# Shaping a nanobody against bacterial elongation factor P

How can one binder satisfy very different kinds of surface? This site on bacterial translation elongation factor P combines a helical patch, where proline, glycine and valine offer nonpolar surface and exposed backbone, with strands that carry aromatic and oppositely charged side chains. A binder has to cover the nonpolar parts while finding partners for the polar groups it takes out of water.

All structures and binding effects described here are inferred by computation, not observed in experiments.

Target sequence: MPVRLARTTVSTSQSGIPNGPEVSMVSASQLRTGMAIKYQGQDYRVVAAEYHPGQGKMGGTTHARLQNLSTGTFWEHSFRSDLKLEDMAVEKQTLEFLYANDDQCCFMNPETYEQTEIANVIVGPQAVFLEPGMRLPVEFVEGRPVSVSFPDMLEVKIADTAPPTHQQQDSTFKPAKLENGIEVMVPQFVKTRDVIRLDLQTMKYMDRVKTDAKAKNA

Starting nanobody (VHH): ELQLVESGGGLVQAGGSLTVSCAASGFTFRLFDMGWSRQAPGKERELVAAINHVGGTDYADTVKGRFTISRDNAKNTLYLQMNSLKPEDTAMYYCAALFAKGITLFVEDYDYWGQGTQVTVSG

The predicted pose of the binder on its target:
């Protein structure tokens, strides 16, 4: 049985099995968060996609929110849902943070020791919470880092804030400084040296950590 | 307390230029994405310019090429330079701020807003 010619009968592979990333196509209706696509000579990450069915004989549309991988600019576009788009493989690696400078953060692959510089726009403003040795998922498209994922929540210590007021009914928020110098808004009952849970996606206070053994004795 | 205070609005002739400013306080300005929106009478608020924490910008098609957003992180100040002004640019202009979203022109993404400064373009 000629194996090479039987692979020519891999005409059946033309019917359903792509042979690699360079032939990978999706219809616009298949777009999902986290995909990477090429469109009109530009590379995009899919942030959101919503399929809108057609009416009668009209085909559907897919409204997509995209982020340009070169500029970081968000763009929204409505595709015909049957439009074929080249998608790109998205590869994840866990990288270890080493140090940052004004323009970039330097990470290391803990298995190969290869260093990767990631532009601050890709890392995002959560970079102020990076500490040497911290490991984060990084997504790559065609060998380029395109996303760094921070945890949704981080426990952080209050370095300085105003004392609690005597008005226990006061539900307003006050500024507080974290140990890294960042200012956040916290409830009036929060004290200097308290540990809080901070939402890293919004920089908003979530709650106060109360697992201190001294808190049990009060 | 987080504050965004706009200034520099006024009356300008069509074809003229104007710069509006936004002074920010009560937060770490350099970490926030910033934007300018406008609201004309009887219309919904729309984002016209955005600038992220590293200086990347985006613009609504209606102002692209005429408006320039910029920021001065040392002064905690956001700017909008408006050139070739048209009567349809007449609106209340609002400063807006957002943490960690990248460059967005969607009004609903912004968490913090100023009180606005009026720009009136007479033709």
């Amino acid at each position: 049985m000629p194996v090479r010619l039987a692979r020519t009968t891999v005409s059946t592979s033309q019917s359903g099995i792509p042979n690699g990333p360079e032939v990978s196509m999706v219809s616009a209706s298949q777009l999902r968060t986290g995909m990477a696509i090429k469109y009109q000579g530009q590379d995009y990450r899919v942030v959101a996609a919503e399929y809108h069915p057609g009416q009668g004989k009209m085909g559907g549309t897919t409204h997509a929110r995209l982020q340009n991988l070169s500029t970081g600019t968000f763009w929204e576009h409505s595709f015909r849902s049957d439009l074929k788009l080249e998608d790109m493989a998205v590869e994840k690696q866990t990288l270890e943070f080493l140090y940052a400078n004004d323009d970039q953060c330097c990470f290391m692959n803990p298995e190969t020791y290869e260093q990767t510089e990631i532009a601050n726009v890709i890392v995002g403003p959560q970079a102020v919470f990076l500490e040497p040795g911290m490991r984060l998922p990084v997504e790559f498209v065609e060998g380029r880092p395109v996303s760094v994922s921070f945890p949704d929540m981080l426990e952080v210590k209050i370095a300085d804030t105003a004392p609690p007021t005597h008005q226990q009914q006061d539900s307003t928020f006050k500024p507080a400084k974290l140990e890294n110098g960042i200012e956040v808004m916290v409830p009036q009952f929060v004290k200097t040296r308290d540990v809080i849970r901070l939402d890293l996606q919004t920089m908003k206070y979530m709650d106060r950590v109360k697992t201190d053994a001294k808190a049990k004795n009060a | 307390e987080l504050q965004l205070v706009e200034s520099g609005g006024g009356l300008v002739q069509a074809g003229g230029s104007l710069t509006v400013s936004c002074a920010a306080s009560g937060f770490t300005f350099r970490l926030f994405d910033m934007g300018w929106s406008r609201q004309a009478p009887g219309k919904e608020r729309e984002l016209v310019a955005a600038i992220n924490h590293v200086g990347g910008t985006d613009y609504a098609d209606t102002v692209k090429g005429r408006f320039t957003i910029s920021r001065d992180n040392a002064k905690n100040t956001l700017y909008l330079q408006m050139n070739s002004l048209k009567p349809e640019d007449t609106a209340m202009y609002y400063c807006a701020a957002l943490f960690a979203k990248g460059i967005t022109l969607f009004v609903e993404d912004y968490d913090y807003w100023g009180q606005g400064t009026q720009v009136t373009v007479s033709g």

Residues are numbered sequentially along each chain, without an antibody scheme. Each mutant is built from, and compared with, the best design so far.

## CDR3 and CDR2 along the strands and helices

Is Thr104→Ser, in the binder's CDR3, tolerated without loss of affinity?

Prediction: Yes, with computed affinity about unchanged. Thr104 hydrogen-bonds to target Arg65, whereas serine only grazes that arginine and target Phe74. The bond appears to contribute little. Thr104 stays.

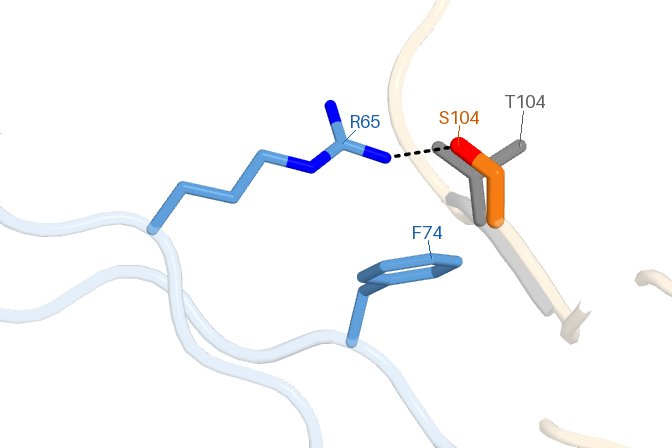
Thr104→Ser, with the old side chain in gray, the new one in orange, and target Arg65 and Phe74 in blue. Each close-up shows one of several predicted models, with close polar atoms joined by dashes; some don't hold up in repeat predictions, and the text doesn't count them.

Which label fits His53→Tyr in CDR2: beneficial, detrimental or neutral?

Prediction: Beneficial. Both rings rest on target Gly124 and Pro125, but tyrosine also hydrogen-bonds to the backbone of target Asn120. Elsewhere, binder Phe106 gains contact with target Phe74 and Trp75, while binder Thr104 loses its bond to Arg65. A larger aromatic ring may cover this helical surface better. Tyr53 is carried forward.

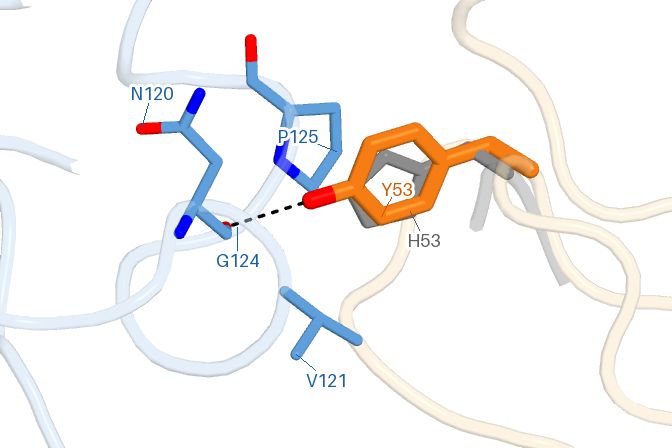
His53→Tyr beside target Asn120, Val121, Gly124 and Pro125.

Say we put Ile103→Thr and Glu108→Lys into CDR3 together. Gain, loss or no real change in binding?

Prediction: A modelled gain. Binder Glu108 sits near the like charge of target Glu76, and lysine replaces that repulsion with a salt bridge. Thr103 only brushes the target strand where Ile103 makes backbone hydrogen bonds with Gly72 and Phe74. The charge reversal is the more plausible cause, though this pair alone cannot establish it. Both mutations are kept.

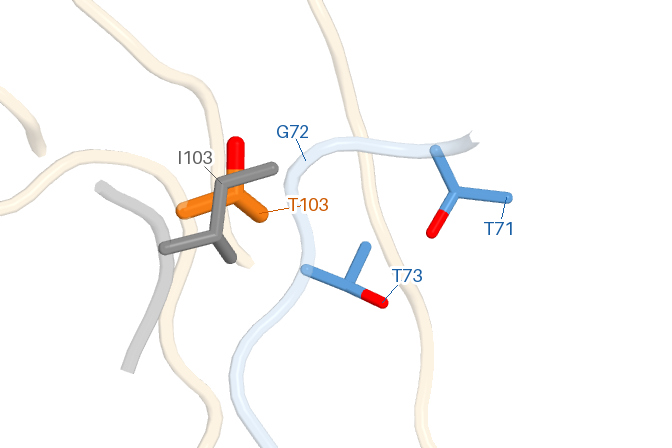
Ile103→Thr beside target Thr71, Gly72 and Thr73.

What do Val54→Ile in CDR2 and Phe99→Tyr in CDR3 together do to binding strength?

Prediction: Computed binding strength falls sharply. Binder residue 54 still lies against target Val121, and ring 99 still meets target Pro125, Gln126, Gln201, Thr202 and Met203. These unchanged contacts neither explain the loss nor assign it to either mutation. Both are dropped.

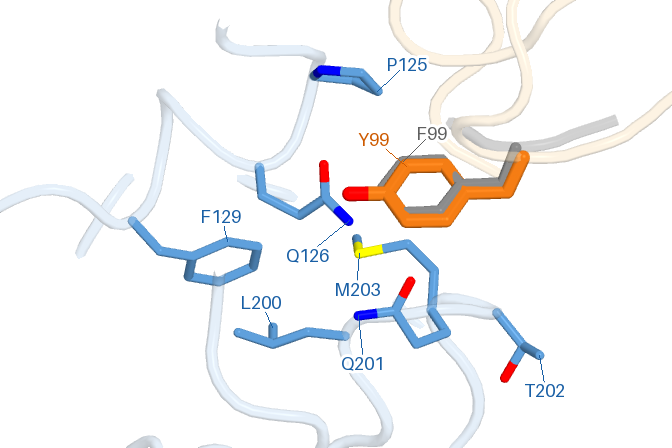
Phe99→Tyr among target Pro125, Gln126, Phe129 and Leu200 through Met203.

Is the reversion Thr103→Ile likely to gain or lose affinity?

Prediction: Likely neither; affinity is expected to hold. Isoleucine turns a glancing contact into packing against target Thr73 and a backbone hydrogen bond with target Phe74. Since either residue serves with binder Lys108 present, the earlier gain probably comes from the lysine. Thr103 stays.

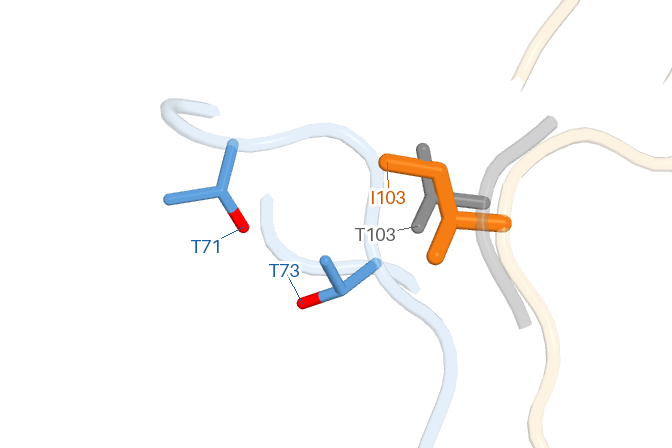
Thr103→Ile beside target Thr71 and Thr73.

## CDR1 and the patch around target Pro125

Can the binder take Asp33→Leu in CDR1 without losing affinity?

Prediction: Yes, and modelled affinity even improves. Neither side chain makes lasting contact with the target, so the effect may be indirect, perhaps through the seating of the loops. Binder Val54 now touches target Asn120, and binder Lys101 meets target Gly124 and hydrogen-bonds to the backbone of target Ile122. Binder Ala100 leaves target Pro125. Leu33 joins the best design so far.

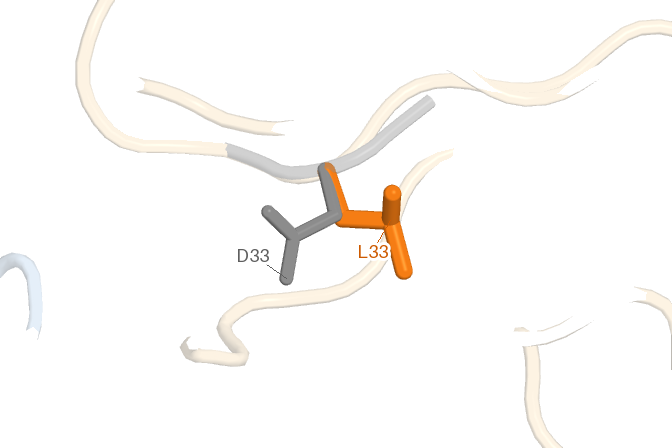
Asp33→Leu, with no target residue near enough to be drawn.

Would you call Tyr53→Met beneficial, detrimental or neutral?

Prediction: Detrimental. Methionine still reaches target Gly124 and Pro125, but gives up tyrosine's packing against Asn120 and its hydrogen bonds to the Asn120 and Gly124 backbone. Binder Val54 also loses target Asn120, and binder Lys101 its bond to target Ile122. A flexible chain may cover this patch less well than a broad ring. Tyr53 stays.

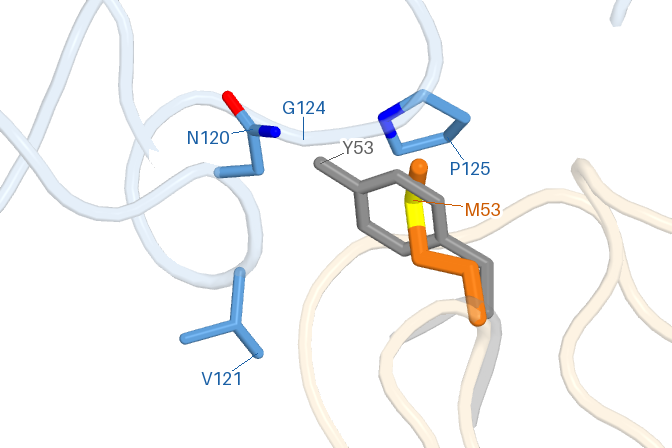
Tyr53→Met beside target Asn120, Val121, Gly124 and Pro125.

Suppose we make Phe99→Tyr alone. Gain, loss or no real change in binding?

Prediction: A computed loss. The ring keeps the same target neighbours, although binder Lys101 loses its bond to target Ile122. Perhaps the added hydroxyl is crowded, or shielded from water without a partner. This mutation likely explains at least part of the loss seen alongside Val54→Ile. Phe99 stays.

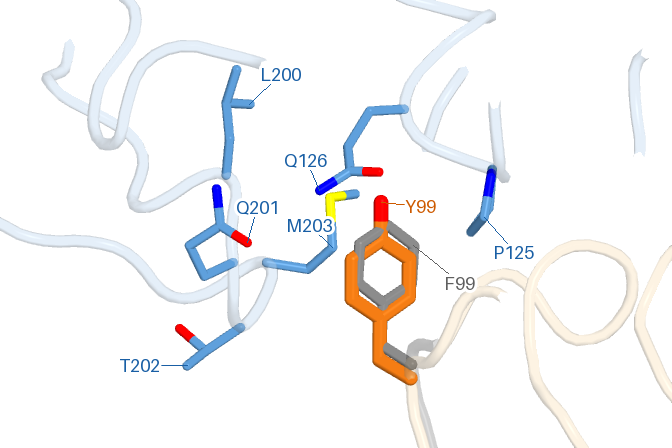
Phe99→Tyr among target Pro125, Gln126 and Leu200 through Met203.

Should we expect Gly26→His in CDR1 to raise or lower affinity?

Prediction: Neither; modelled affinity probably holds. Glycine scarcely reaches target Glu183 and Met185, while histidine settles against Met185. An added contact need not bring a net benefit, and Gly26 is retained.

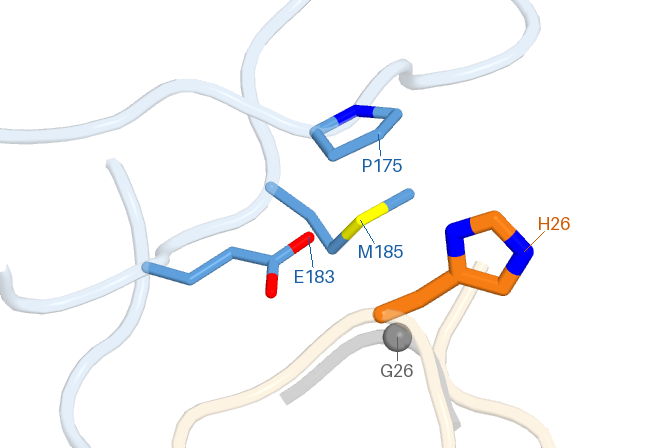
Gly26→His near target Pro175, Glu183 and Met185.

Is Tyr53→Trp tolerated without loss of affinity?

Prediction: Yes, with predicted affinity about the same. Tryptophan covers target Asn120, Gly124 and Pro125 without tyrosine's hydrogen bonds, suggesting that aromatic surface matters more than the hydroxyl. The bond from binder Lys101 to target Ile122 disappears here too, so its loss alone is a poor explanation for the weaker mutants. Tyr53 remains.

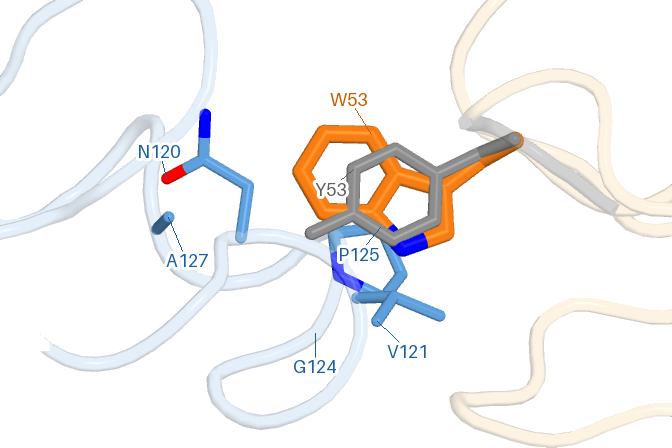
Tyr53→Trp beside target Asn120, Val121, Gly124, Pro125 and Ala127.

## CDR3 between target Phe74 and Lys204

Taken together, are binder mutations Thr104→Met and Tyr112→Asp beneficial, detrimental or neutral?

Prediction: Detrimental. Methionine lies against target Phe74 as threonine does, while aspartate loses tyrosine's faint contact with target Lys204. Binder Phe106 gains contact with Phe74, but binder Lys101 and Thr103 lose their hydrogen bonds to target Ile122 and Thr73, respectively. The contacts offer no clear cause, and neither mutation can be singled out. Both are dropped.

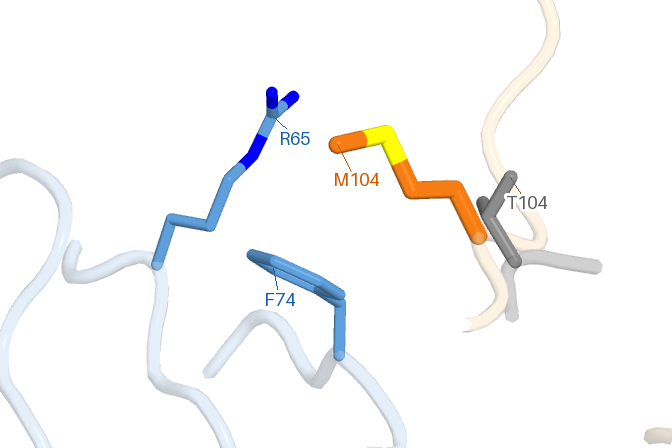
Thr104→Met beside target Arg65 and Phe74.

Say we build Phe99→Asn into the binder. Gain, loss or no real change in binding?

Prediction: A large computed loss. Phenylalanine spans target Pro125, Gln126, Gln201, Thr202 and Met203, whereas small, polar asparagine keeps only Met203. Together with the tyrosine result, this suggests a site that prefers a large, wholly nonpolar side chain. Phe99 stays.

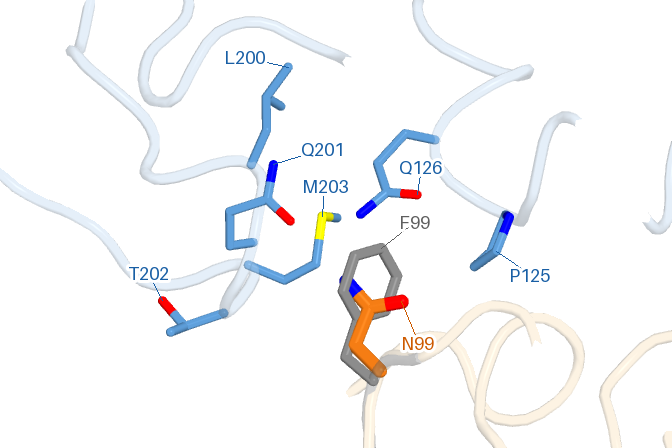
Phe99→Asn among target Pro125, Gln126 and Leu200 through Met203.

## Polar groups of CDR2 and CDR1

How does Asp58→Ala in CDR2 affect binding strength?

Prediction: Modelled binding strength is essentially unaffected. Aspartate hydrogen-bonds to target Thr73, which alanine hardly reaches, and binder Thr103 loses its bond to Thr73 as well. Water may replace such partners at little cost. Asp58 is retained.

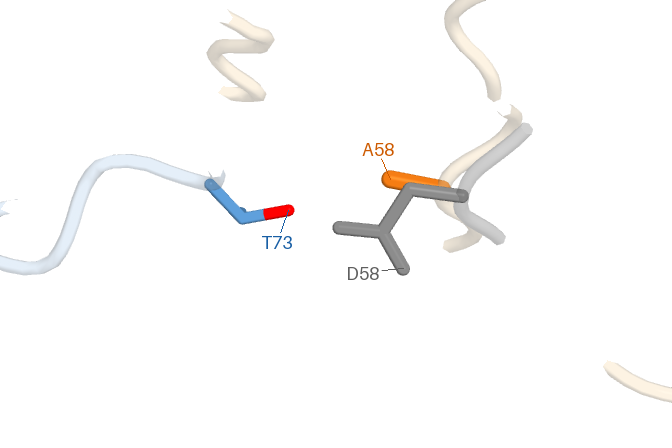
Asp58→Ala beside target Thr73.

Is a mutant carrying Arg30→Gly in CDR1 and Tyr53→Phe in CDR2 likely to gain or lose affinity?

Prediction: Likely neither; affinity is expected to hold. Glycine gives up only light contact with target Val128 and Ile182. Phenylalanine lacks tyrosine's hydrogen bonds but rests on target Val121, Gly124 and Pro125. This again fits a preference for a large aromatic ring, although the mutations could offset each other. Neither is adopted.

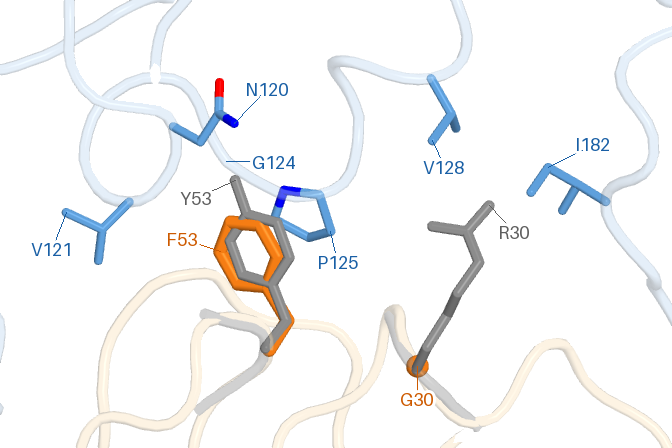
Tyr53→Phe and Arg30→Gly with target Asn120, Val121, Gly124, Pro125, Val128 and Ile182.

Can CDR1 accept Thr28→Ser without losing affinity?

Prediction: Yes, computed affinity stays about level. Both residues sit against target Ile182 and hydrogen-bond to the backbone of target Glu183, so threonine's methyl group appears dispensable. Thr28 stays.

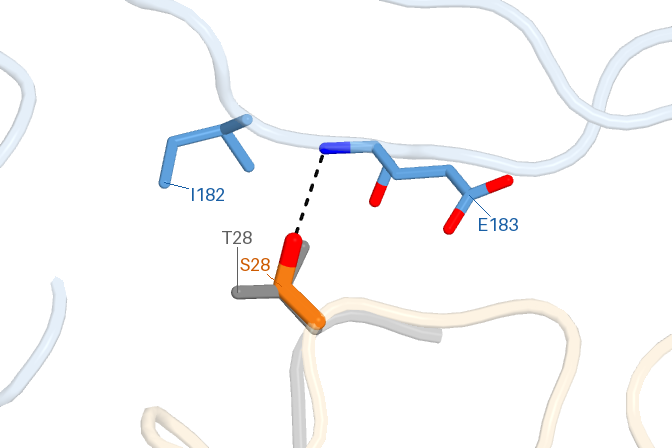
Thr28→Ser beside target Ile182 and Glu183.

## The whole interface

The best design overall carries Asp33→Leu, His53→Tyr, Ile103→Thr and Glu108→Lys. It is predicted to bind far better than the starting nanobody, and its interface is modelled with confidence.

Final sequence: ELQLVESGGGLVQAGGSLTVSCAASGFTFRLFLMGWSRQAPGKERELVAAINYVGGTDYADTVKGRFTISRDNAKNTLYLQMNSLKPEDTAMYYCAALFAKGTTLFVKDYDYWGQGTQVTVSG

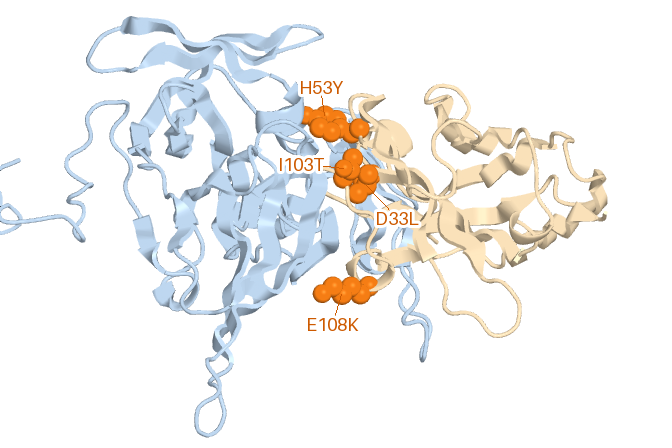
The final complex, with the target in pale blue, the binder in pale orange and the side chains that differ from the start as orange spheres.

So what does this target want from a binder? The predictions favor aromatic rings around target Pro125: phenylalanine at binder position 99, reaching across to target Met203, and a large ring at 53, where tryptophan and probably phenylalanine serve as well as tyrosine. On the strands they favor complementary charge, with binder Lys108 facing target Glu76 beside the unvaried salt bridge from binder Asp109 to target Arg65. They also prefer leucine to aspartate at binder position 33, despite its lack of steady target contact.

In the final model, binder Thr103 pairs with the target strand at Gly72 and Phe74 through its backbone, which may be why isoleucine also serves. Binder positions 26, 28 and 58 tolerate the mutations tried, and 104 accepts serine. The predictions argue against tyrosine or asparagine at 99, methionine or histidine at 53, a negative charge at 108, and the combination of Met104 with Asp112.